The target is a bacterial DUF374 domain-containing protein.

Target sequence: MLPWLISVAVRVLAATWRVERPPWPVEGPCVVALWHGHQLPMIALHRGRNLVAMTSLSRDGGLVAAVLTRLGYSVLRGSSSRGGAEALMACVLALREGRSPALAVDGPRGPAGSVAPGAEALARAGRVPVVFGRVLAAGWRARSWDRFLVPWPFAKVVLEYGLWSTEDGPLEAAMARFREP

Starting minibinder sequence: MNLNLPKEDKKAIRALLKAYLDEYDKNGPAEGWFFPGGPSEDATLEEMKEMYRRAKDYYKRLA

Folding the sequences together gives this model.
Amino acid sequence: MLPWLISVAVRVLAATWRVERPPWPVEGPCVVALWHGHQLPMIALHRGRNLVAMTSLSRDGGLVAAVLTRLGYSVLRGSSSRGGAEALMACVLALREGRSPALAVDGPRGPAGSVAPGAEALARAGRVPVVFGRVLAAGWRARSWDRFLVPWPFAKVVLEYGLWSTEDGPLEAAMARFREP
Amino acid sequence: MNLNLPKEDKKAIRALLKAYLDEYDKNGPAEGWFFPGGPSEDATLEEMKEMYRRAKDYYKRLA
């Protein structure tokens, strides 16, 4: 019940937005890097991109996984019974299968705008680019560390993408210009 | 997990596991590896140590 209601609410809200969407910058699989605070609009607006979301095995992660599944995403979960190493391997296999893992690079505890090493390491291991993105929109912001964004109904929602390849130096440097102003 | 994998898949997995193990050895548990889809962000230290041990075992077995 609750995951279904949340998924419907997300789809209805997203249907009201006026979205400016640039062309997707790659053909084929990639690692998608996003800011934790932008995950709601990113999830709502990339449902058809053959992405694989990854969630924790906590109760909150279980809810998020159920919502993502109803929105059409494949979901990989780390197990509280020690499935984390297997999840890393599954990310590589997803890339080999032509699917694109998505990671919030400043999670789970921030600080906002930090870039943890997992996305770059995965992209190097898989020999694929990173697509990184941000969302510019007016909306409600939670008081949390990530200032979780829920764009207002009927808001203008601007997507911006950047592209990183393994020859471009550190991913963190490339993503610096995509931090929120 | 089935470790009977094509050579190139094994190589890619070993590269990722080595990056994880090296990060853990240098800086302790690597938070970016757990979110989203890794072990829970509320994982205990013991669970994170177990993930390290399993990753190291897989790294060796995929040689």
């Amino acid at each position: 019940m609750l995951p279904w209601l949340i998924s419907v609410a997300v789809r209805v809200l997203a249907a009201t937005w006026r979205v400016e969407r640039p062309p997707w910058p790659v053909e084929g699989p990639c690692v998608v890097a996003l800011w934790h605070g932008h995950q709601l609009p990113m999830i709502a607006l990339h449902r058809g991109r053959n992405l694989v979301a990854m969630t924790s095995l906590s109760r909150d992660g279980g809810l998020v996984a159920a919502v993502l599944t109803r929105l059409g995403y494949s979901v990989l979960r780390g197990s509280s019974s020690r499935g984390g190493a297997e999840a890393l391997m599954a990310c590589v296999l997803a890339l080999r299968e032509g699917r694109s893992p998505a990671l919030a690079v400043d999670g789970p505890r921030g600080p906002a705008g930090s870039v943890a090493p997992g996305a770059e390491a995965l992209a190097r291991a898989g020999r694929v680019p990173v697509v990184f993105g941000r969302v510019l929109a007016a909306g409600w912001r939670a008081r949390s560390w990530d200032r979780f964004l829920v764009p207002w109904p009927f808001a203008k929602v601007v997507l911006e993408y950047g592209l990183w390849s393994t020859e471009d130096g550190p991913l963190e440097a490339a993503m610096a210009r995509f931090r929120e102003p | 997990m089935n470790l009977n994998l094509p050579k190139e898949d094994k190589k890619a997995i070993r590269a990722l596991l080595k990056a994880y193990l090296d990060e853990y050895d240098k800086n302790g548990p690597a938070e970016g590896w757990f979110f989203p889809g890794g072990p829970s962000e509320d994982a205990t230290l013991e669970e994170m140590k177990e993930m390290y041990r399993r990753a190291k075992d897989y790294y060796k077995r995929l040689a």

All structures and binding effects described here are predicted by computation; none has been measured in a lab.

Were the binder to carry I13L/L16Y/Y58W, how would it fare against the target?

Prediction: Likely far worse than the starting sequence, which remains the parent. Binder I13 and L16 pack against a hydrophobic patch that includes target L88, M89 and V92, while Y58 hydrogen-bonds to target E86. Bulkier rings may fit poorly, and tryptophan lacks tyrosine's hydroxyl, but no reliable pose emerges to check either idea.

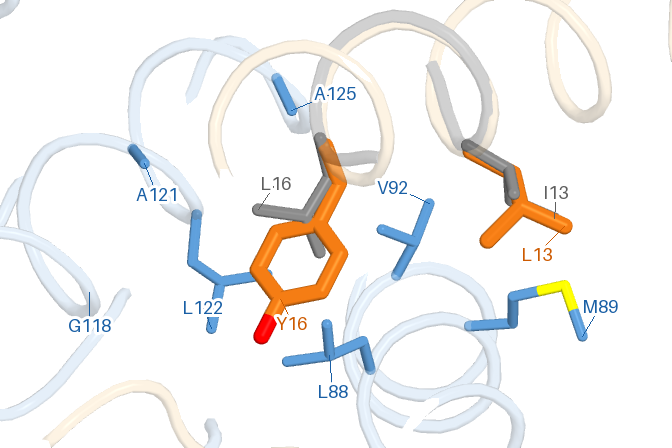
L16Y and I13L overlaid on the parent pose near target L88, M89 and V92, with old side chains gray, new ones orange and target residues blue. Dashes in these pictures mark polar contacts in a single prediction; only those that persist from model to model count as bonds in the text.

If we introduce F34Y/P39F, does binding go down?

Prediction: No, it holds about steady, and the parent stays. Binder F34 has no lasting contact and P39 only grazes target S56. Y34 now reaches target S80, and F39 meets target Q39, M54 and T55, yet the extra packing brings no clear benefit.

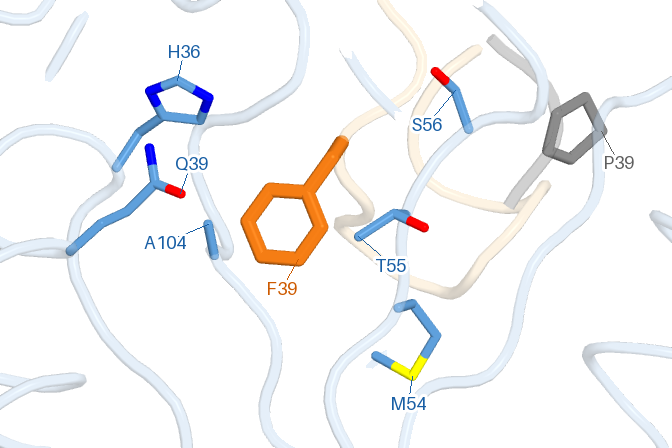
P39F beside target Q39, M54 and T55, with the old binder overlaid on the new pose.

Is D9Y/F35R deleterious to binding?

Prediction: Yes, severely, with no dependable pose. Tyrosine cannot keep the salt bridge from binder D9 to target R96. Arginine puts a charge where binder F35 brushes target L103, A104 and P108, a largely nonpolar neighborhood. Either could be costly.

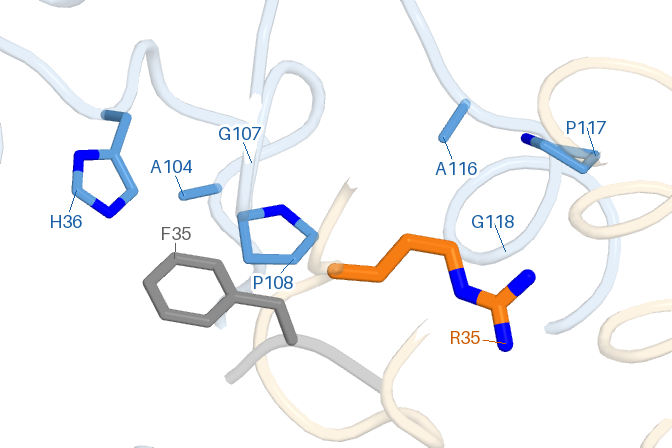
F35R overlaid on the parent pose near target A104, G107 and P108.

Is the E23W/S40L/E41Q variant worth pursuing?

Prediction: No, it binds far worse and cannot be placed with confidence. In the parent, binder E23 rests on target P117, while S40 and E41 only skim target S56. Such modest contacts do not explain so large a drop.

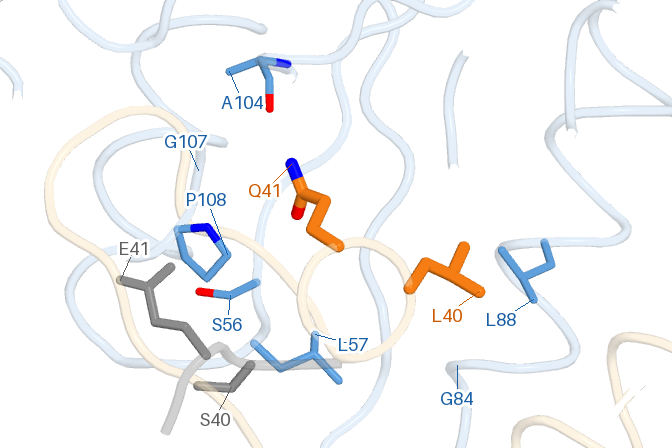
E41Q and S40L overlaid on the parent pose near target S56 and L57.

How would a binder carrying D9E/A12I/P36M compare with the parent?

Prediction: Likely worse. Binder E9 keeps the salt bridge to target R96, and I12 turns a light touch into packing on target V92, R96 and A125. Binder M36 leaves target L103 for L34, Q39, I43 and A53, adding backbone hydrogen bonds to M54 and T55. However, binder A15 and L17 lose their contacts with target A125 and M89, suggesting that the first helix sits less well.

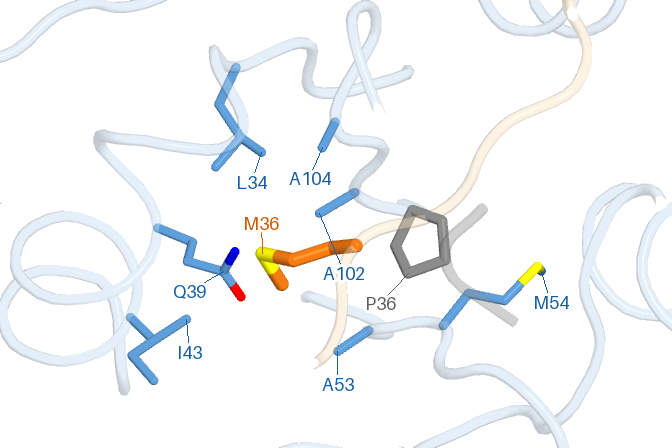
P36M among target L34, Q39, I43 and A53.

Does binding drop with E8K/I13T/R54F?

Prediction: Yes, steeply, and no trustworthy pose remains. Binder E8 hydrogen-bonds to target R96 through the backbone, and lysine could bring a repelling charge. Threonine makes the hydrophobic I13 site more polar, while phenylalanine removes the salt bridge from binder R54 to target E86.

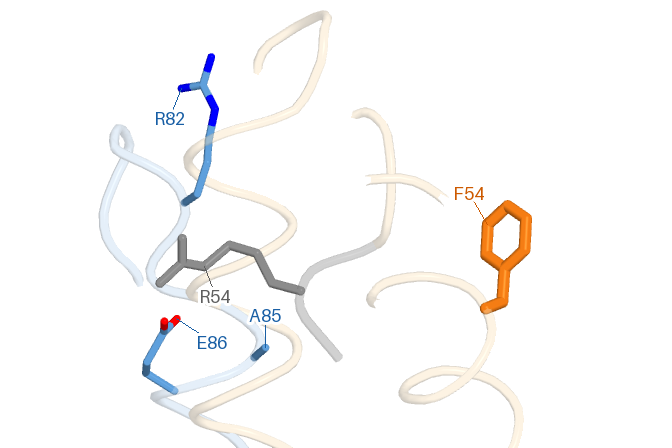
R54F overlaid on the parent pose near target R82, A85 and E86.

Does P36L/P39F/A55V harm binding?

Prediction: No, it helps, and this design becomes the parent sequence. Binder L36 trades target L103 for L34, A53 and A102, and forms a backbone hydrogen bond with target M54. Unlike proline, leucine has a backbone NH to offer. Binder F39 packs against target D60, and V55 settles onto target A85, which alanine hardly reached. Binder F35 and G38 also gain backbone hydrogen bonds, so a better-seated loop may contribute, though no single change can take the credit.

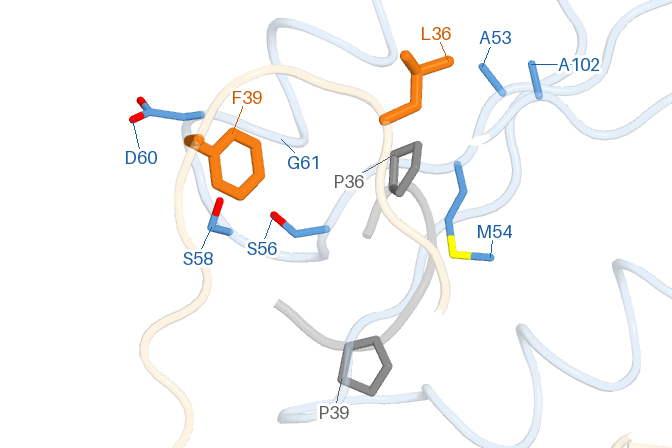
P36L and P39F near target A53, M54, D60 and A102.

Is I13V/E47L/R54Y a promising route to tighter binding?

Prediction: No, it binds far worse, with no convincing pose. Valine shortens binder I13, which lies against target M89, V92 and L93. Leucine replaces the charged binder E47 beside target S81, and tyrosine removes R54's salt bridge to target E86. Both designs that replace R54 also alter I13, so their effects cannot be separated.

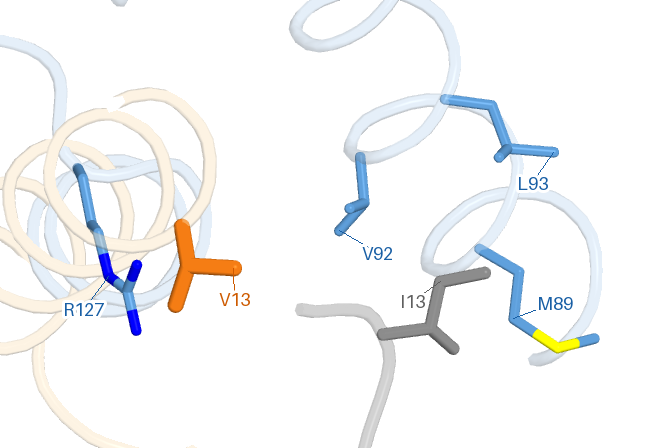
I13V overlaid on the parent pose near target M89, V92 and L93.

Were the binder to carry A15I/F34Y, how would it fare?

Prediction: Likely better, so both changes join the parent sequence. Binder I15 keeps alanine's contact with target A125 while offering more hydrophobic surface. The pose shifts, and binder residue 34 moves from target M54 and L88 to P108 and R109, plausible partners for a polar aromatic ring. Binder F35 takes over from W33 on target P117 and G118, adding a backbone hydrogen bond to G118. F34Y brought no gain alongside P39F earlier, so any benefit may depend on context.

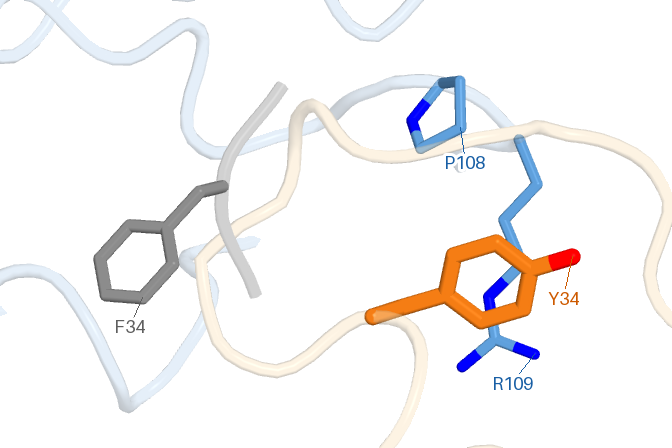
F34Y beside target P108 and R109, with the old binder overlaid on the new pose.

If we add A12S/I15V/A30R, does binding go down?

Prediction: Yes, sharply, leaving no credible pose. Serine adds polarity where binder A12 grazes target V92, R96 and A125, and valine trims I15's packing surface against A125. Binder A30 lies near target R109, where another arginine could be repelled.

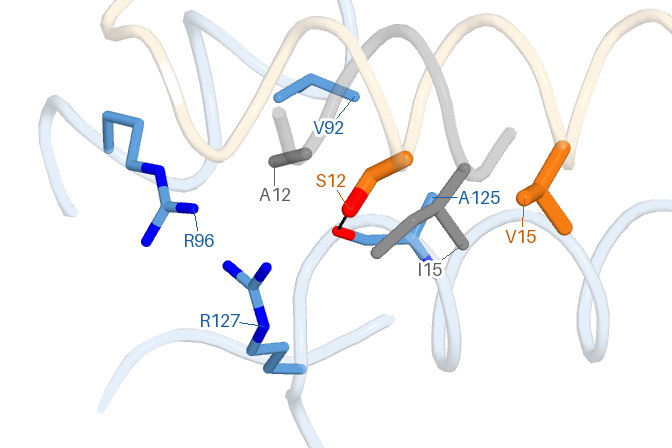
A12S and I15V near target V92, R96 and A125.

Is S40G/D42P/V55A deleterious?

Prediction: Yes, it weakens binding. Binder G40, like serine, makes only glancing contact. P42 gains packing on target P108 and R109, but binder Y34 loses R109 and F39 loses target M54 and A87. Alanine at 55 slackens the contact with target A85, and binder E41 approaches the like-charged target D60. Together these may outweigh the gains.

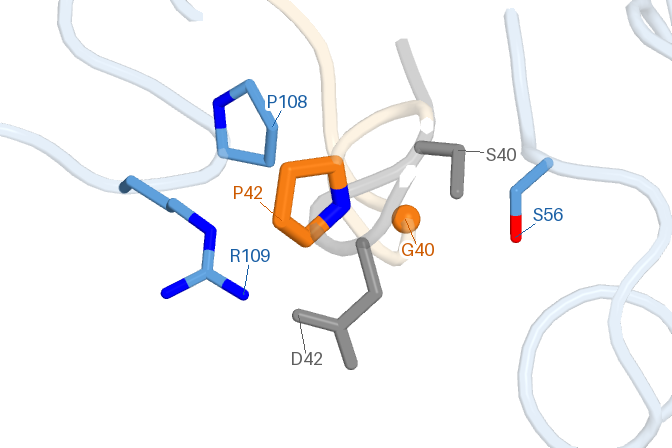
D42P and S40G near target S56, P108 and R109, with the old binder overlaid on the new pose.

Is the L36A/G38S/D57S variant worth taking further?

Prediction: No, it binds worse. In the current pose, binder L36 packs on target L88, L103 and G118, whereas alanine merely brushes M54 and G118. Binder S38 makes only light contacts, and position 57 has no stable partner either way. Binder Y34 gains hydrogen bonds to the backbone of target D106 and G107, but loses R109, and binder L17 loses target L88. Lost hydrophobic packing is a plausible cause.

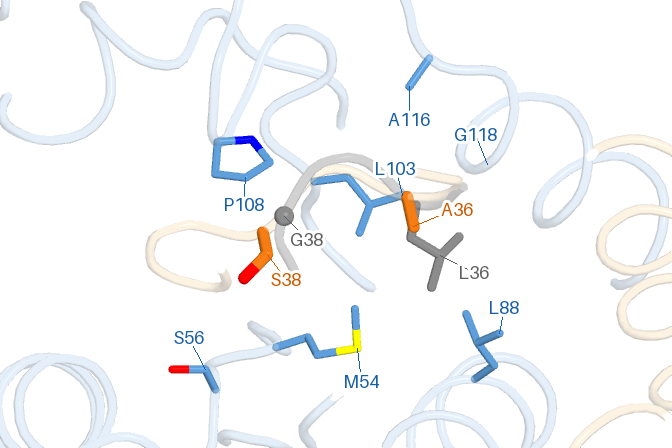
L36A and G38S near target M54, L88, L103 and G118.

How would the binder fare with D9P/D42E?

Prediction: Likely far worse, with no reliable pose. Proline removes binder D9's salt bridge to target R96 and may distort the first helix. It is the likelier suspect, since D42E is a conservative change at a site without steady target contact.

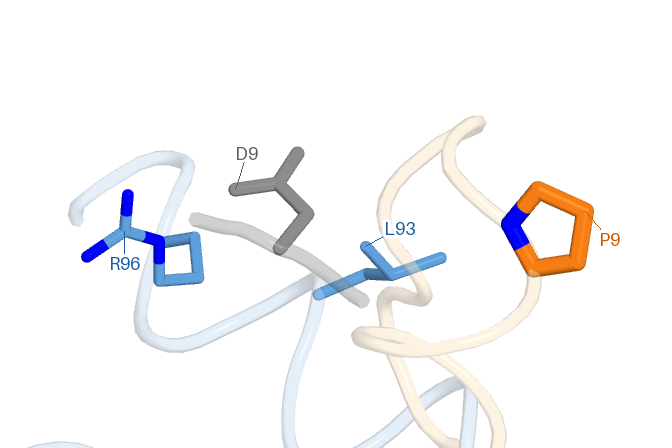
D9P overlaid on the parent pose near target L93 and R96.

Does introducing Y20M/L36V reduce binding?

Prediction: Yes, greatly. Binder M20 still packs on target L88, as tyrosine does, but the shorter V36 gives up target L88, L103 and G118 for M54. Binder L17 and F39 also lose packing, and the salt bridge from binder E31 to target R109 disappears. As with alanine, a smaller residue 36 may leave the loop poorly anchored.

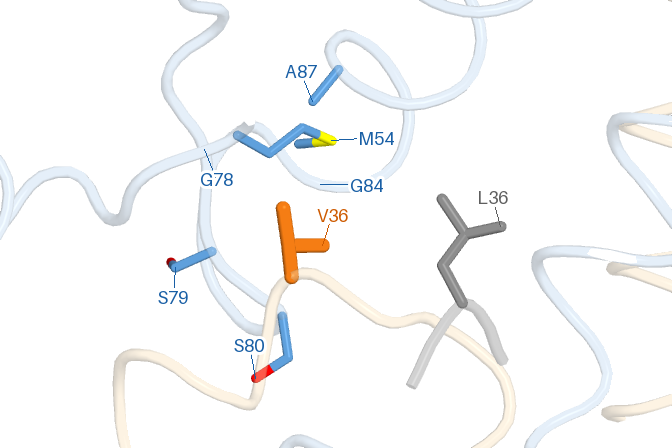
L36V near target M54, G84 and A87, with the old binder overlaid on the new pose.

Is G37L/F39L/E47H detrimental to binding?

Prediction: Yes, strongly. Binder residue 37 goes from grazing target A104, G107, P108 and A116 to packing on G84 and L88. Binder L39 loses phenylalanine's hold on target M54 and A87, only skimming S56 and L57. Position 47 has no lasting contact before or after. The loop may need glycine's flexibility, the aromatic ring, or both.

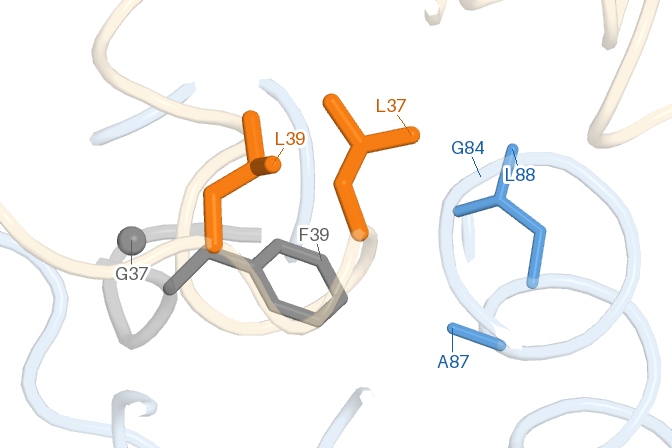
F39L and G37L near target G84, A87 and L88, with the old binder overlaid on the new pose.

The best design carries A15I/F34Y/P36L/P39F/A55V. It has a confidently modelled interface and is predicted to bind far better than the starting sequence.

Final sequence: MNLNLPKEDKKAIRILLKAYLDEYDKNGPAEGWYFLGGFSEDATLEEMKEMYRRVKDYYKRLA

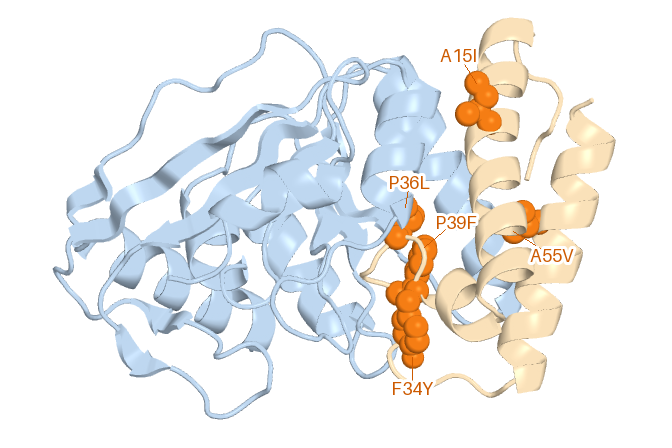
The final complex, with the target pale blue, the binder pale orange and the changed side chains as orange spheres.

The predictions favor a hydrophobic face on the binder's first helix, with I13, I15, L16, L17 and Y20 covering target L88, M89, V92, L93, A121, L122 and A125. In and beside the loop, they favor aromatic rings at binder 34, 35 and 39, meeting target P108, P117 and M54 respectively, and leucine at 36 against target L88 and L103. On the third helix, binder M51, V55 and Y58 supply nonpolar packing from target G84 to M89, with Y58 also hydrogen-bonding to E86. Complementary charges complete the interface: binder D9 with target R96, binder E31 with target R109, and binder R54 with target E86.

The predictions disfavor designs that remove those salt bridges, replace binder I13, shrink residues 15, 36, 39 or 55, or put a bulky residue at 37. Because the changes always come in groups, these preferences are inferences about each position. New contacts alone are a poor guide, as several designs gain them while losing established packing and are predicted to bind worse.